Fitting a minibinder to a DUF721 domain-containing protein

A surface that mixes oily side chains with acidic ones poses a chemical problem: a binder must cover the former without stranding the latter away from water or a polar partner. The site on this DUF721 domain-containing protein is such a surface, with aromatic rings and carboxylates spread over helices and a loop.

The target sequence is: MGMSSMKQLVRRQIQRKQFGTAITSSQIVGWGNEFLRDVLPFDKDADARVISYKDGFLKIVTKSGSTTQYLKEFEEELRNRMMEKFQDTKLEKVIFQINRALLEELL

The starting binder, a helical miniprotein of 81 residues, is: SLAEEARRVDELDRLKGRFRDAWHERKRDGLSPAIEREMRSALAGMQRELRELQRIAGSARARFFARVFARQIRRKERAVA

Structure prediction before any mutation:
Amino acid sequence: MGMSSMKQLVRRQIQRKQFGTAITSSQIVGWGNEFLRDVLPFDKDADARVISYKDGFLKIVTKSGSTTQYLKEFEEELRNRMMEKFQDTKLEKVIFQINRALLEELL
Amino acid sequence: SLAEEARRVDELDRLKGRFRDAWHERKRDGLSPAIEREMRSALAGMQRELRELQRIAGSARARFFARVFARQIRRKERAVA
Repeated sequence: MGMSSMKQLVRRQIQRKQFGTAITSSQIVGWGNEFLRDVLPFDKDADARVISYKDGFLKIVTKSGSTTQYLKEFEEELRNRMMEKFQDTKLEKVIFQINRALLEELL
Repeated sequence: SLAEEARRVDELDRLKGRFRDAWHERKRDGLSPAIEREMRSALAGMQRELRELQRIAGSARARFFARVFARQIRRKERAVA
């Protein structure tokens, strides 16, 4: 009895978002950061972060050229997994920006 | 089986977390014999679990994680060498 109305309201809001809007950049950025957590070997938040997705361009800030080169090895897998997860989304390009100071600010 | 694949991936993820915690402790407090033992122990466990996952992996998900963990383990090996 007690939980049905709140859970139903939340469920309907989720359904309305699915029917009324395209997949948001926020959802893609969140998923992208989970992908980075899966593939980075050390402390993900200190090493790299997806900061935006717009018009097919995914921006990733990294701490160093070494981290960038490591993540480039996963670019095709990232593309494939993103298209599986977000079926109407296309990844045109992954943009890497080396900026340790920005990563430290985002901590 | 799919269940065994999932168990191996879960154990690899747990061991990665143990390594990450020791790595963070090393950064905070400096390297100690206890921290080094923990990093090496977690890494050895990951190496064992990866070999089993590679042997049994039939699903696309299991094969993806086998590739991911293999690359991560190589990076960790260099870092503790």

All structures and changes in binding described here are computed, and none has been checked by experiment. Each mutant is made from, and compared with, the best design so far, called the baseline. Mutations are always in the binder, which meets the target through helices 1 and 3.

The first mutant is F64->R/Q72->E, in helix 3. F64 rests on target F35, E77 and R81, while Q72 hydrogen-bonds to the backbone of target D38 and V39. The pair yields a binder predicted to grip less firmly than the baseline. No reliable bound structure emerges, and neither mutation can be blamed individually.

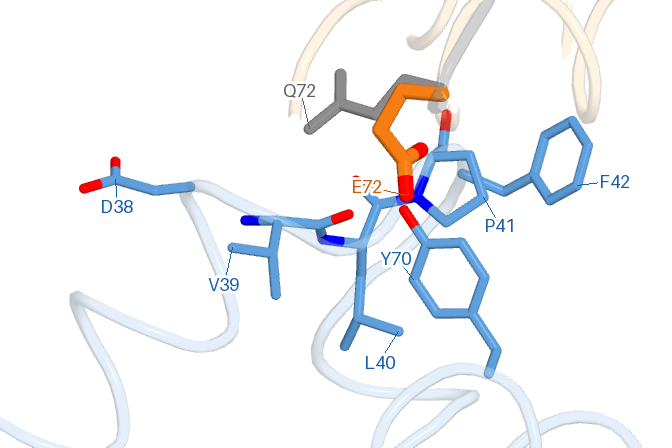
Q72->E laid onto the earlier pose near target D38 to F42, with the old side chain gray, the new one orange and target residues blue. Throughout, dashed lines are the polar contacts of just the one model drawn; a bond that most other predictions lack is treated as absent in the text.

V68->A trims a helix 3 side chain that touches target V39 and F74. The model suggests that this leaves affinity lower than before. The mutant's placement is uncertain, but alanine is probably too small to cover that hydrophobic patch.

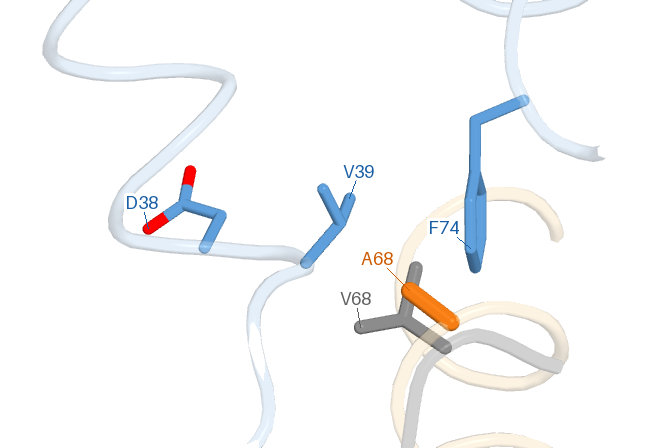
V68->A beside target D38, V39 and F74.

R71->I replaces a helix 3 arginine lying against target F74. Binding is expected to decrease relative to the baseline. With no dependable pose, the cause is unclear, though a stiff, branched, nonpolar side chain may suit this spot poorly.

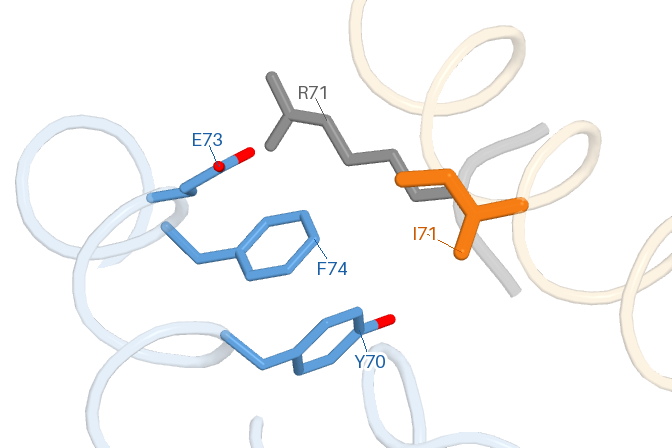
R71->I beside target Y70, E73 and F74.

R71->K exchanges the same arginine, on target F74, for another cation. Introducing it keeps predicted affinity about the same. Lysine touches target Y70 and F74 and forms a salt bridge with target E73, gains perhaps offset by lost packing at binder F65 and Q72. The baseline stays.

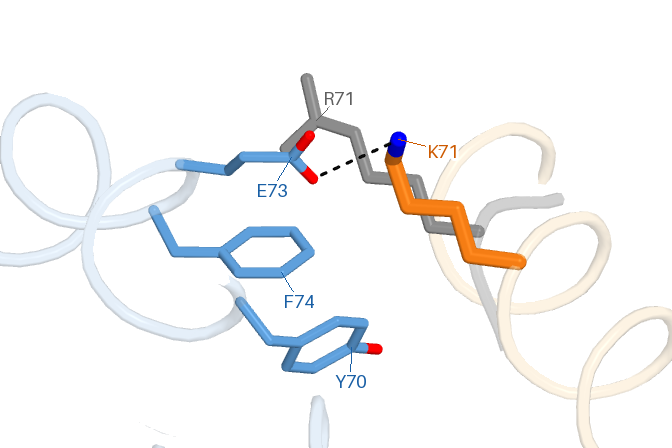
R71->K beside target Y70, E73 and F74.

F64->L/K76->F alters the ring on target F35, E77 and R81, and a helix 3 lysine that hydrogen-bonds to the backbone of target P41. The resulting binder is modelled to hold less firmly. It cannot be placed with confidence, so contacts offer no explanation.

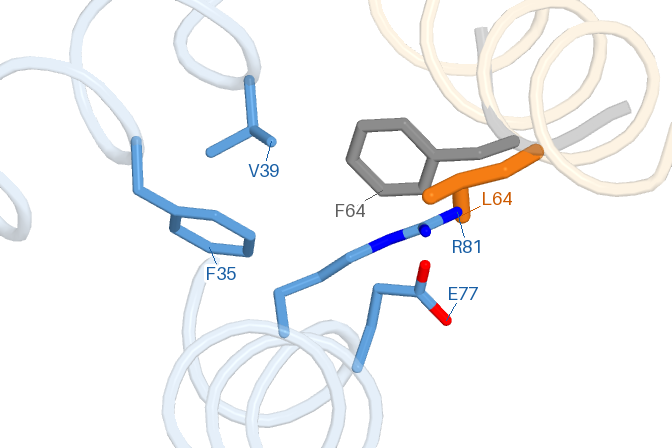
F64->L laid onto the earlier pose, with target F35, V39, E77 and R81.

F65->Y/K76->A adds a hydroxyl to a helix 3 ring touching target D38 and removes the lysine bonded to target P41. The model puts affinity far higher than before. The binder shifts: Y65 hydrogen-bonds to target E77 and R81, A76 and R20 meet target F42, and D13 reaches target D38. Some contacts go, including binder R71 on target F74. The hydroxyl may anchor the new pose, but either mutation could drive the gain. Both enter the baseline.

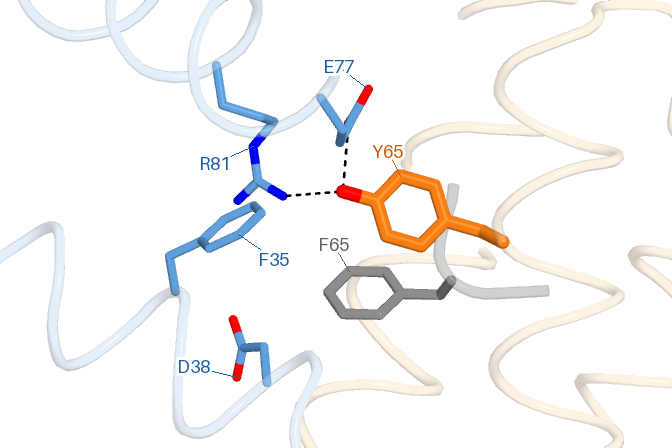
F65->Y among target F35, D38, E77 and R81.

R20->H/Y65->W changes both contacting helices. R20, in helix 1, touches target R37 and F42 and pairs with target D45, while Y65 bonds to target E77 and R81. Binding is expected to fall. H20 still reaches target F42 and D45 but loses the salt bridge and target R37; W65 packs more broadly but no longer hydrogen-bonds to target R81. Extra packing apparently does not repay these polar losses.

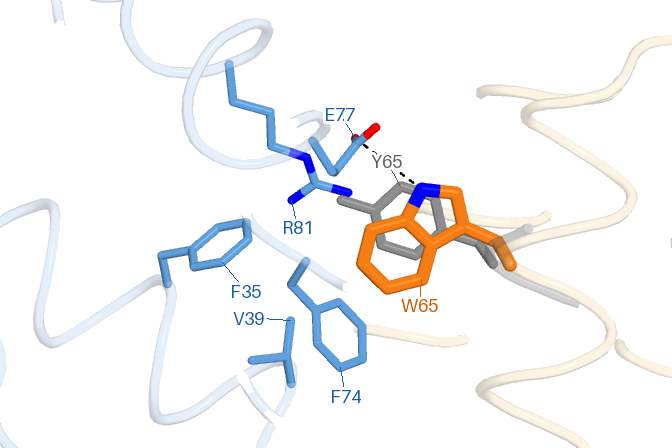
Y65->W among target F35, V39, F74, E77 and R81.

D13->F replaces a helix 1 aspartate pressed against the likewise negative target D38. Introducing it raises predicted affinity. The ring lies on target D38 and V39, probably trading repulsion for buried surface, although a few contacts elsewhere lapse. F13 joins the baseline.

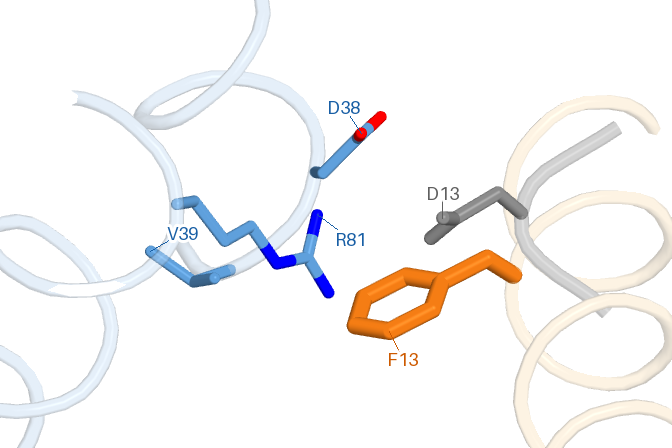
D13->F beside target D38, V39 and R81.

K16->R alters the helix 1 lysine that hydrogen-bonds to the backbone of target R37, D38 and L40. It yields a binder with a weaker computed grip. Arginine keeps those partners, so the contacts explain little, though binder R20 loses its packing on target D45. Lysine's compact ammonium group may better fit the carbonyls exposed where the target helix ends.

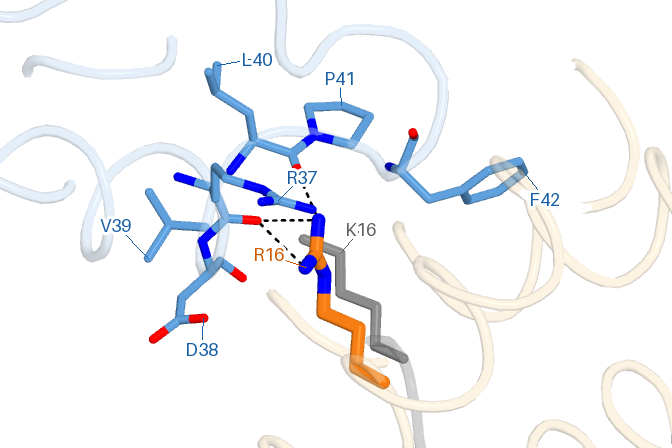
K16->R beside target residues R37 to F42.

F64->K/A79->I changes the ring now on target E73 and F74, and a helix 3 alanine touching target F42. The model suggests that affinity ends up far lower. K64 hydrogen-bonds to the backbone of target E73 but gives up the packing, while I79 stays on target F42. Lost aromatic contact is a plausible cause, as is crowding by isoleucine.

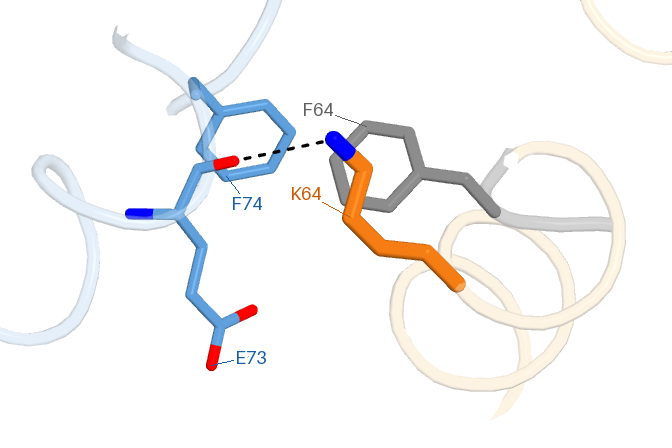
F64->K beside target E73 and F74.

K16->R/R61->S revisits the backbone-binding lysine and removes a helix 3 arginine paired with target E77. Binding is expected to drop sharply. S61 only grazes target R81, R16 misses target L40, and binder Y65 loses its hydrogen bond to target E77. Since K16->R alone costs less, the R61 salt bridge probably contributes.

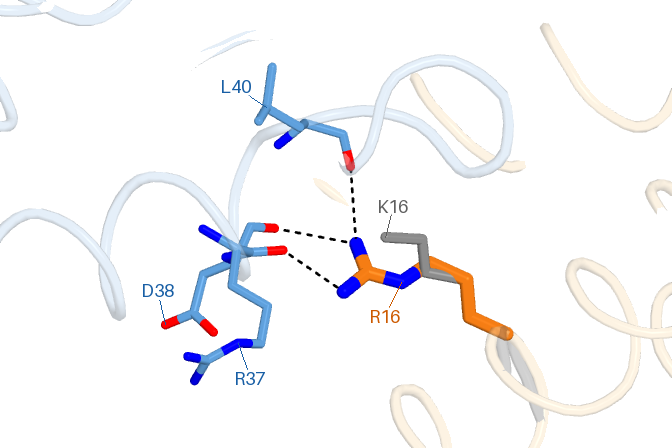
K16->R with the old binder laid onto the new pose, near target R37, D38 and L40.

H24->R replaces a helix 1 histidine hydrogen-bonded to target D45. Introducing it leaves predicted affinity roughly unchanged, and it is not kept. Arginine forms a salt bridge with the same aspartate, which may be worth little more than the hydrogen bond if water competes for both.

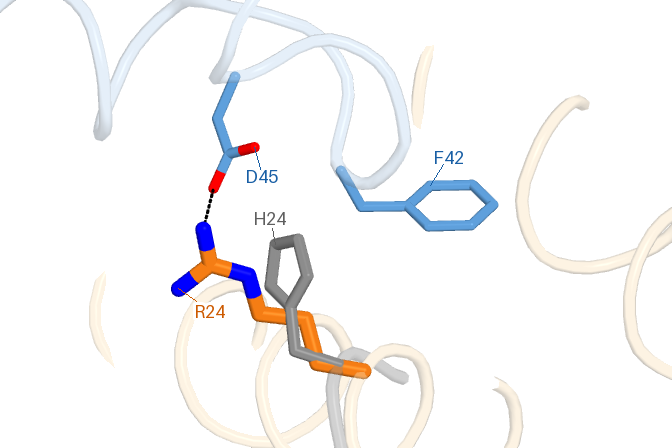
H24->R beside target F42 and D45.

W23->Y shrinks a helix 1 aromatic resting on target F42 and D43. It yields a binder predicted to grip about as firmly. Tyrosine touches the same residues, suggesting that either ring suffices. The baseline retains W23.

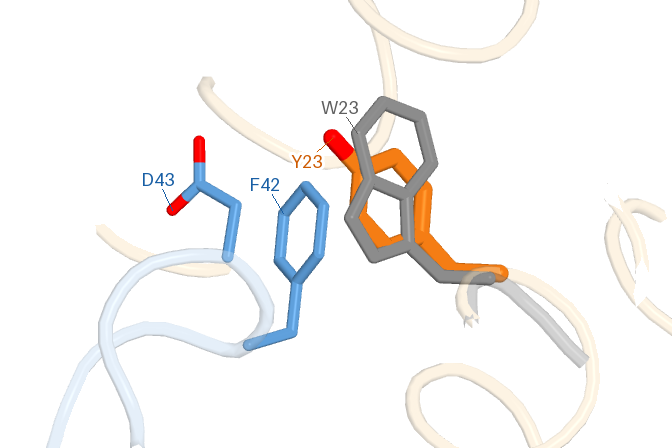
W23->Y beside target F42 and D43.

Q72->E now comes alone, at a glutamine that in the current pose hydrogen-bonds to target Y70 and the backbone of target V39. The model suggests higher affinity than before. E72 settles against target P41 and F42 and bonds to the latter's backbone, presumably accepting from its NH, while binder K16 trades target R37 for V39. E72 enters the baseline. The first mutant held this mutation too, so an outcome can depend on the pose or on accompanying changes.

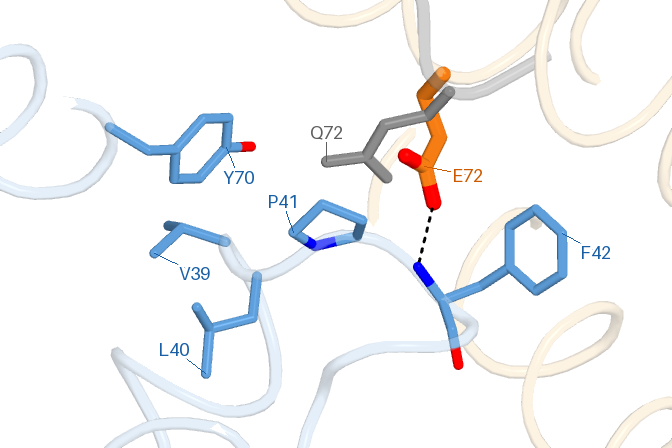
Q72->E among target V39, L40, P41, F42 and Y70.

E72->V puts a short nonpolar group in place of that glutamate on target P41 and F42. Binding is expected to decrease greatly. Valine scarcely reaches target F42 and its side chain cannot hydrogen-bond, which likely explains the loss. Binder K16 also releases target V39.

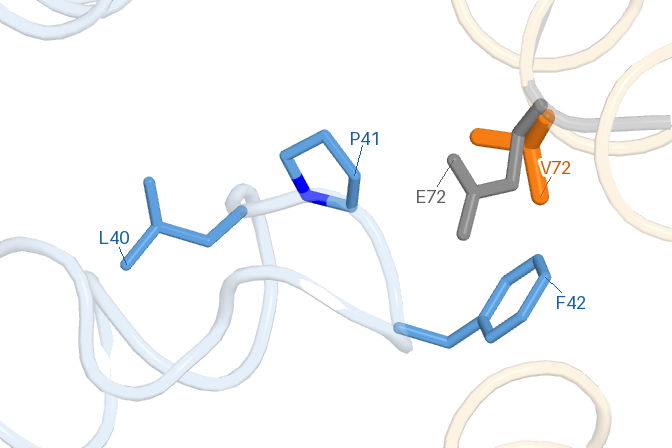
E72->V beside target L40, P41 and F42.

K16->T/F64->L replaces the lysine on the backbone of target D38, V39 and L40, and the ring on target E73 and F74. Introducing the pair lowers predicted affinity steeply. T16 makes no lasting contact, and L64 retains only target E73. Either loss could matter, and a new salt bridge from binder R67 to target E73 evidently does not compensate.

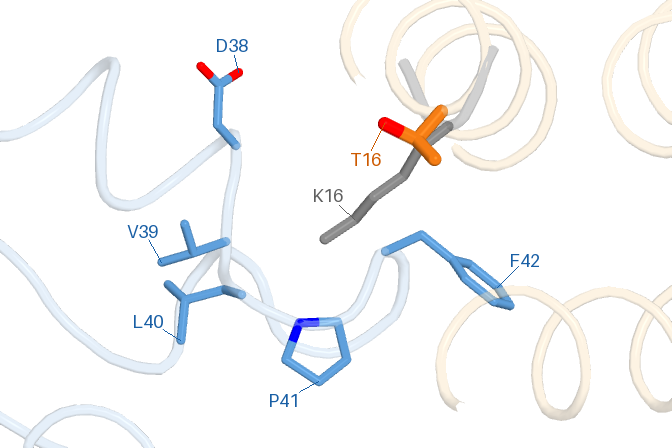
K16->T beside target residues D38 to F42.

K16->D/R75->V reverses the charge of that backbone-binding lysine and shortens a helix 3 arginine that lies on target P41 and F42 and pairs with target D43. This yields a binder predicted to hold less firmly. D16 merely brushes target D38, and V75 keeps only target F42. Aspartate cannot donate hydrogen bonds to carbonyls, a likely cost alongside the missing salt bridge.

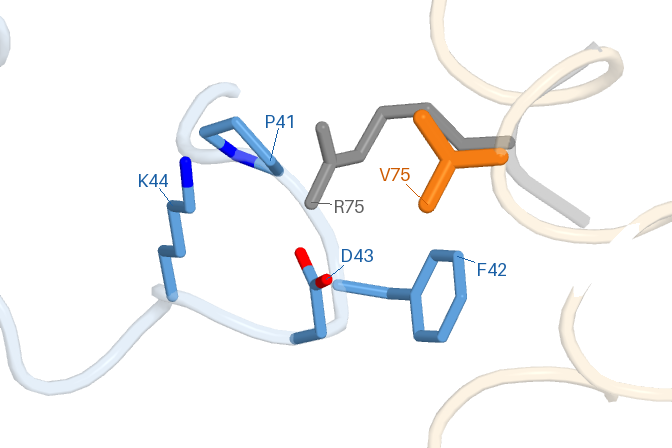
R75->V beside target P41, F42, D43 and K44.

A79->G removes the methyl group touching target F42. The model leaves affinity about where it was. Glycine has no persistent contact with the target, so the methyl seems to add little. The baseline keeps A79.

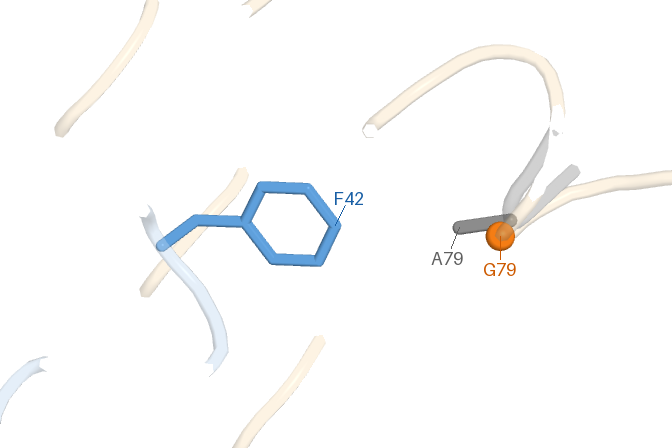
A79->G beside target F42.

R71->E reverses the charge of the arginine now paired with target E73. Binding is expected to stay about level with the baseline, which is retained. Glutamate finds no stable partner on the target, suggesting that this salt bridge is dispensable and that a flexible polar side chain can turn toward water.

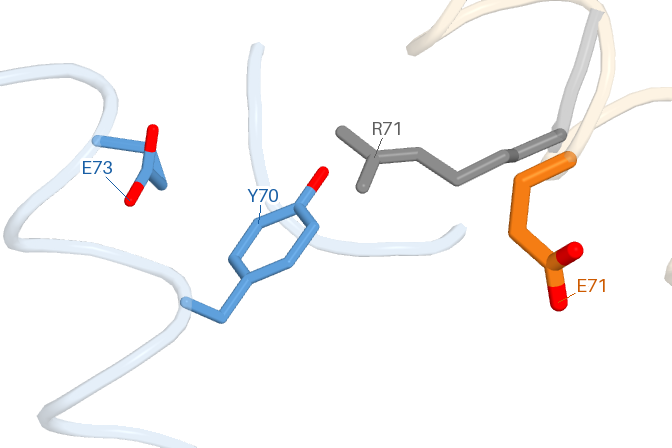
R71->E beside target Y70 and E73.

The best design overall carries D13->F/F65->Y/Q72->E/K76->A. It is predicted to bind far better than the starting binder, through a confidently modelled interface.

Its sequence is: SLAEEARRVDELFRLKGRFRDAWHERKRDGLSPAIEREMRSALAGMQRELRELQRIAGSARARFYARVFAREIRRAERAVA

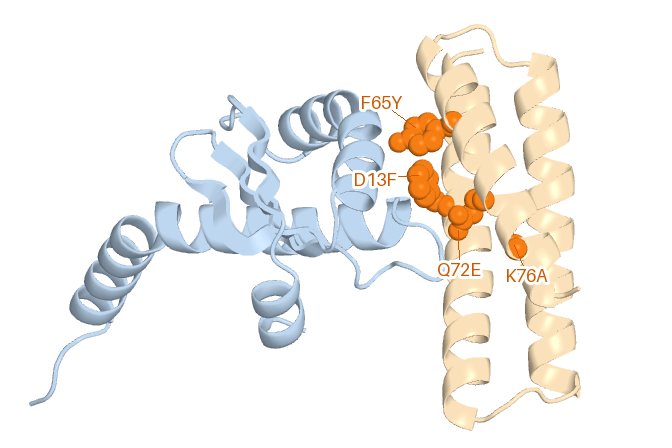
The final complex, with the target pale blue, the binder pale orange and the side chains that differ from the start as orange spheres.

The predictions favor a binder that satisfies the target's backbone where helix turns into loop. The clearest preferences are lysine at binder position 16, donating hydrogen bonds to target D38, V39 and L40, and glutamate at 72, accepting from target F42. Nearby, phenylalanine at binder position 13 covers target D38 and V39, while binder F19, R20, W23 and R75 surround target F42, the arginines also pairing with the loop's aspartates.

Against the target helix bearing E73, F74 and E77, the predictions favor valine over alanine at binder position 68. They also lean toward phenylalanine at 64, arginine at 61, and tyrosine at 65 together with alanine at 76, though those positions change only in double mutants. Binder positions 23, 24, 71 and 79 allow some latitude. The changes to avoid are an acid at 13, valine at 72, isoleucine at 71 (tried only on the starting design), and replacing K16, even with arginine.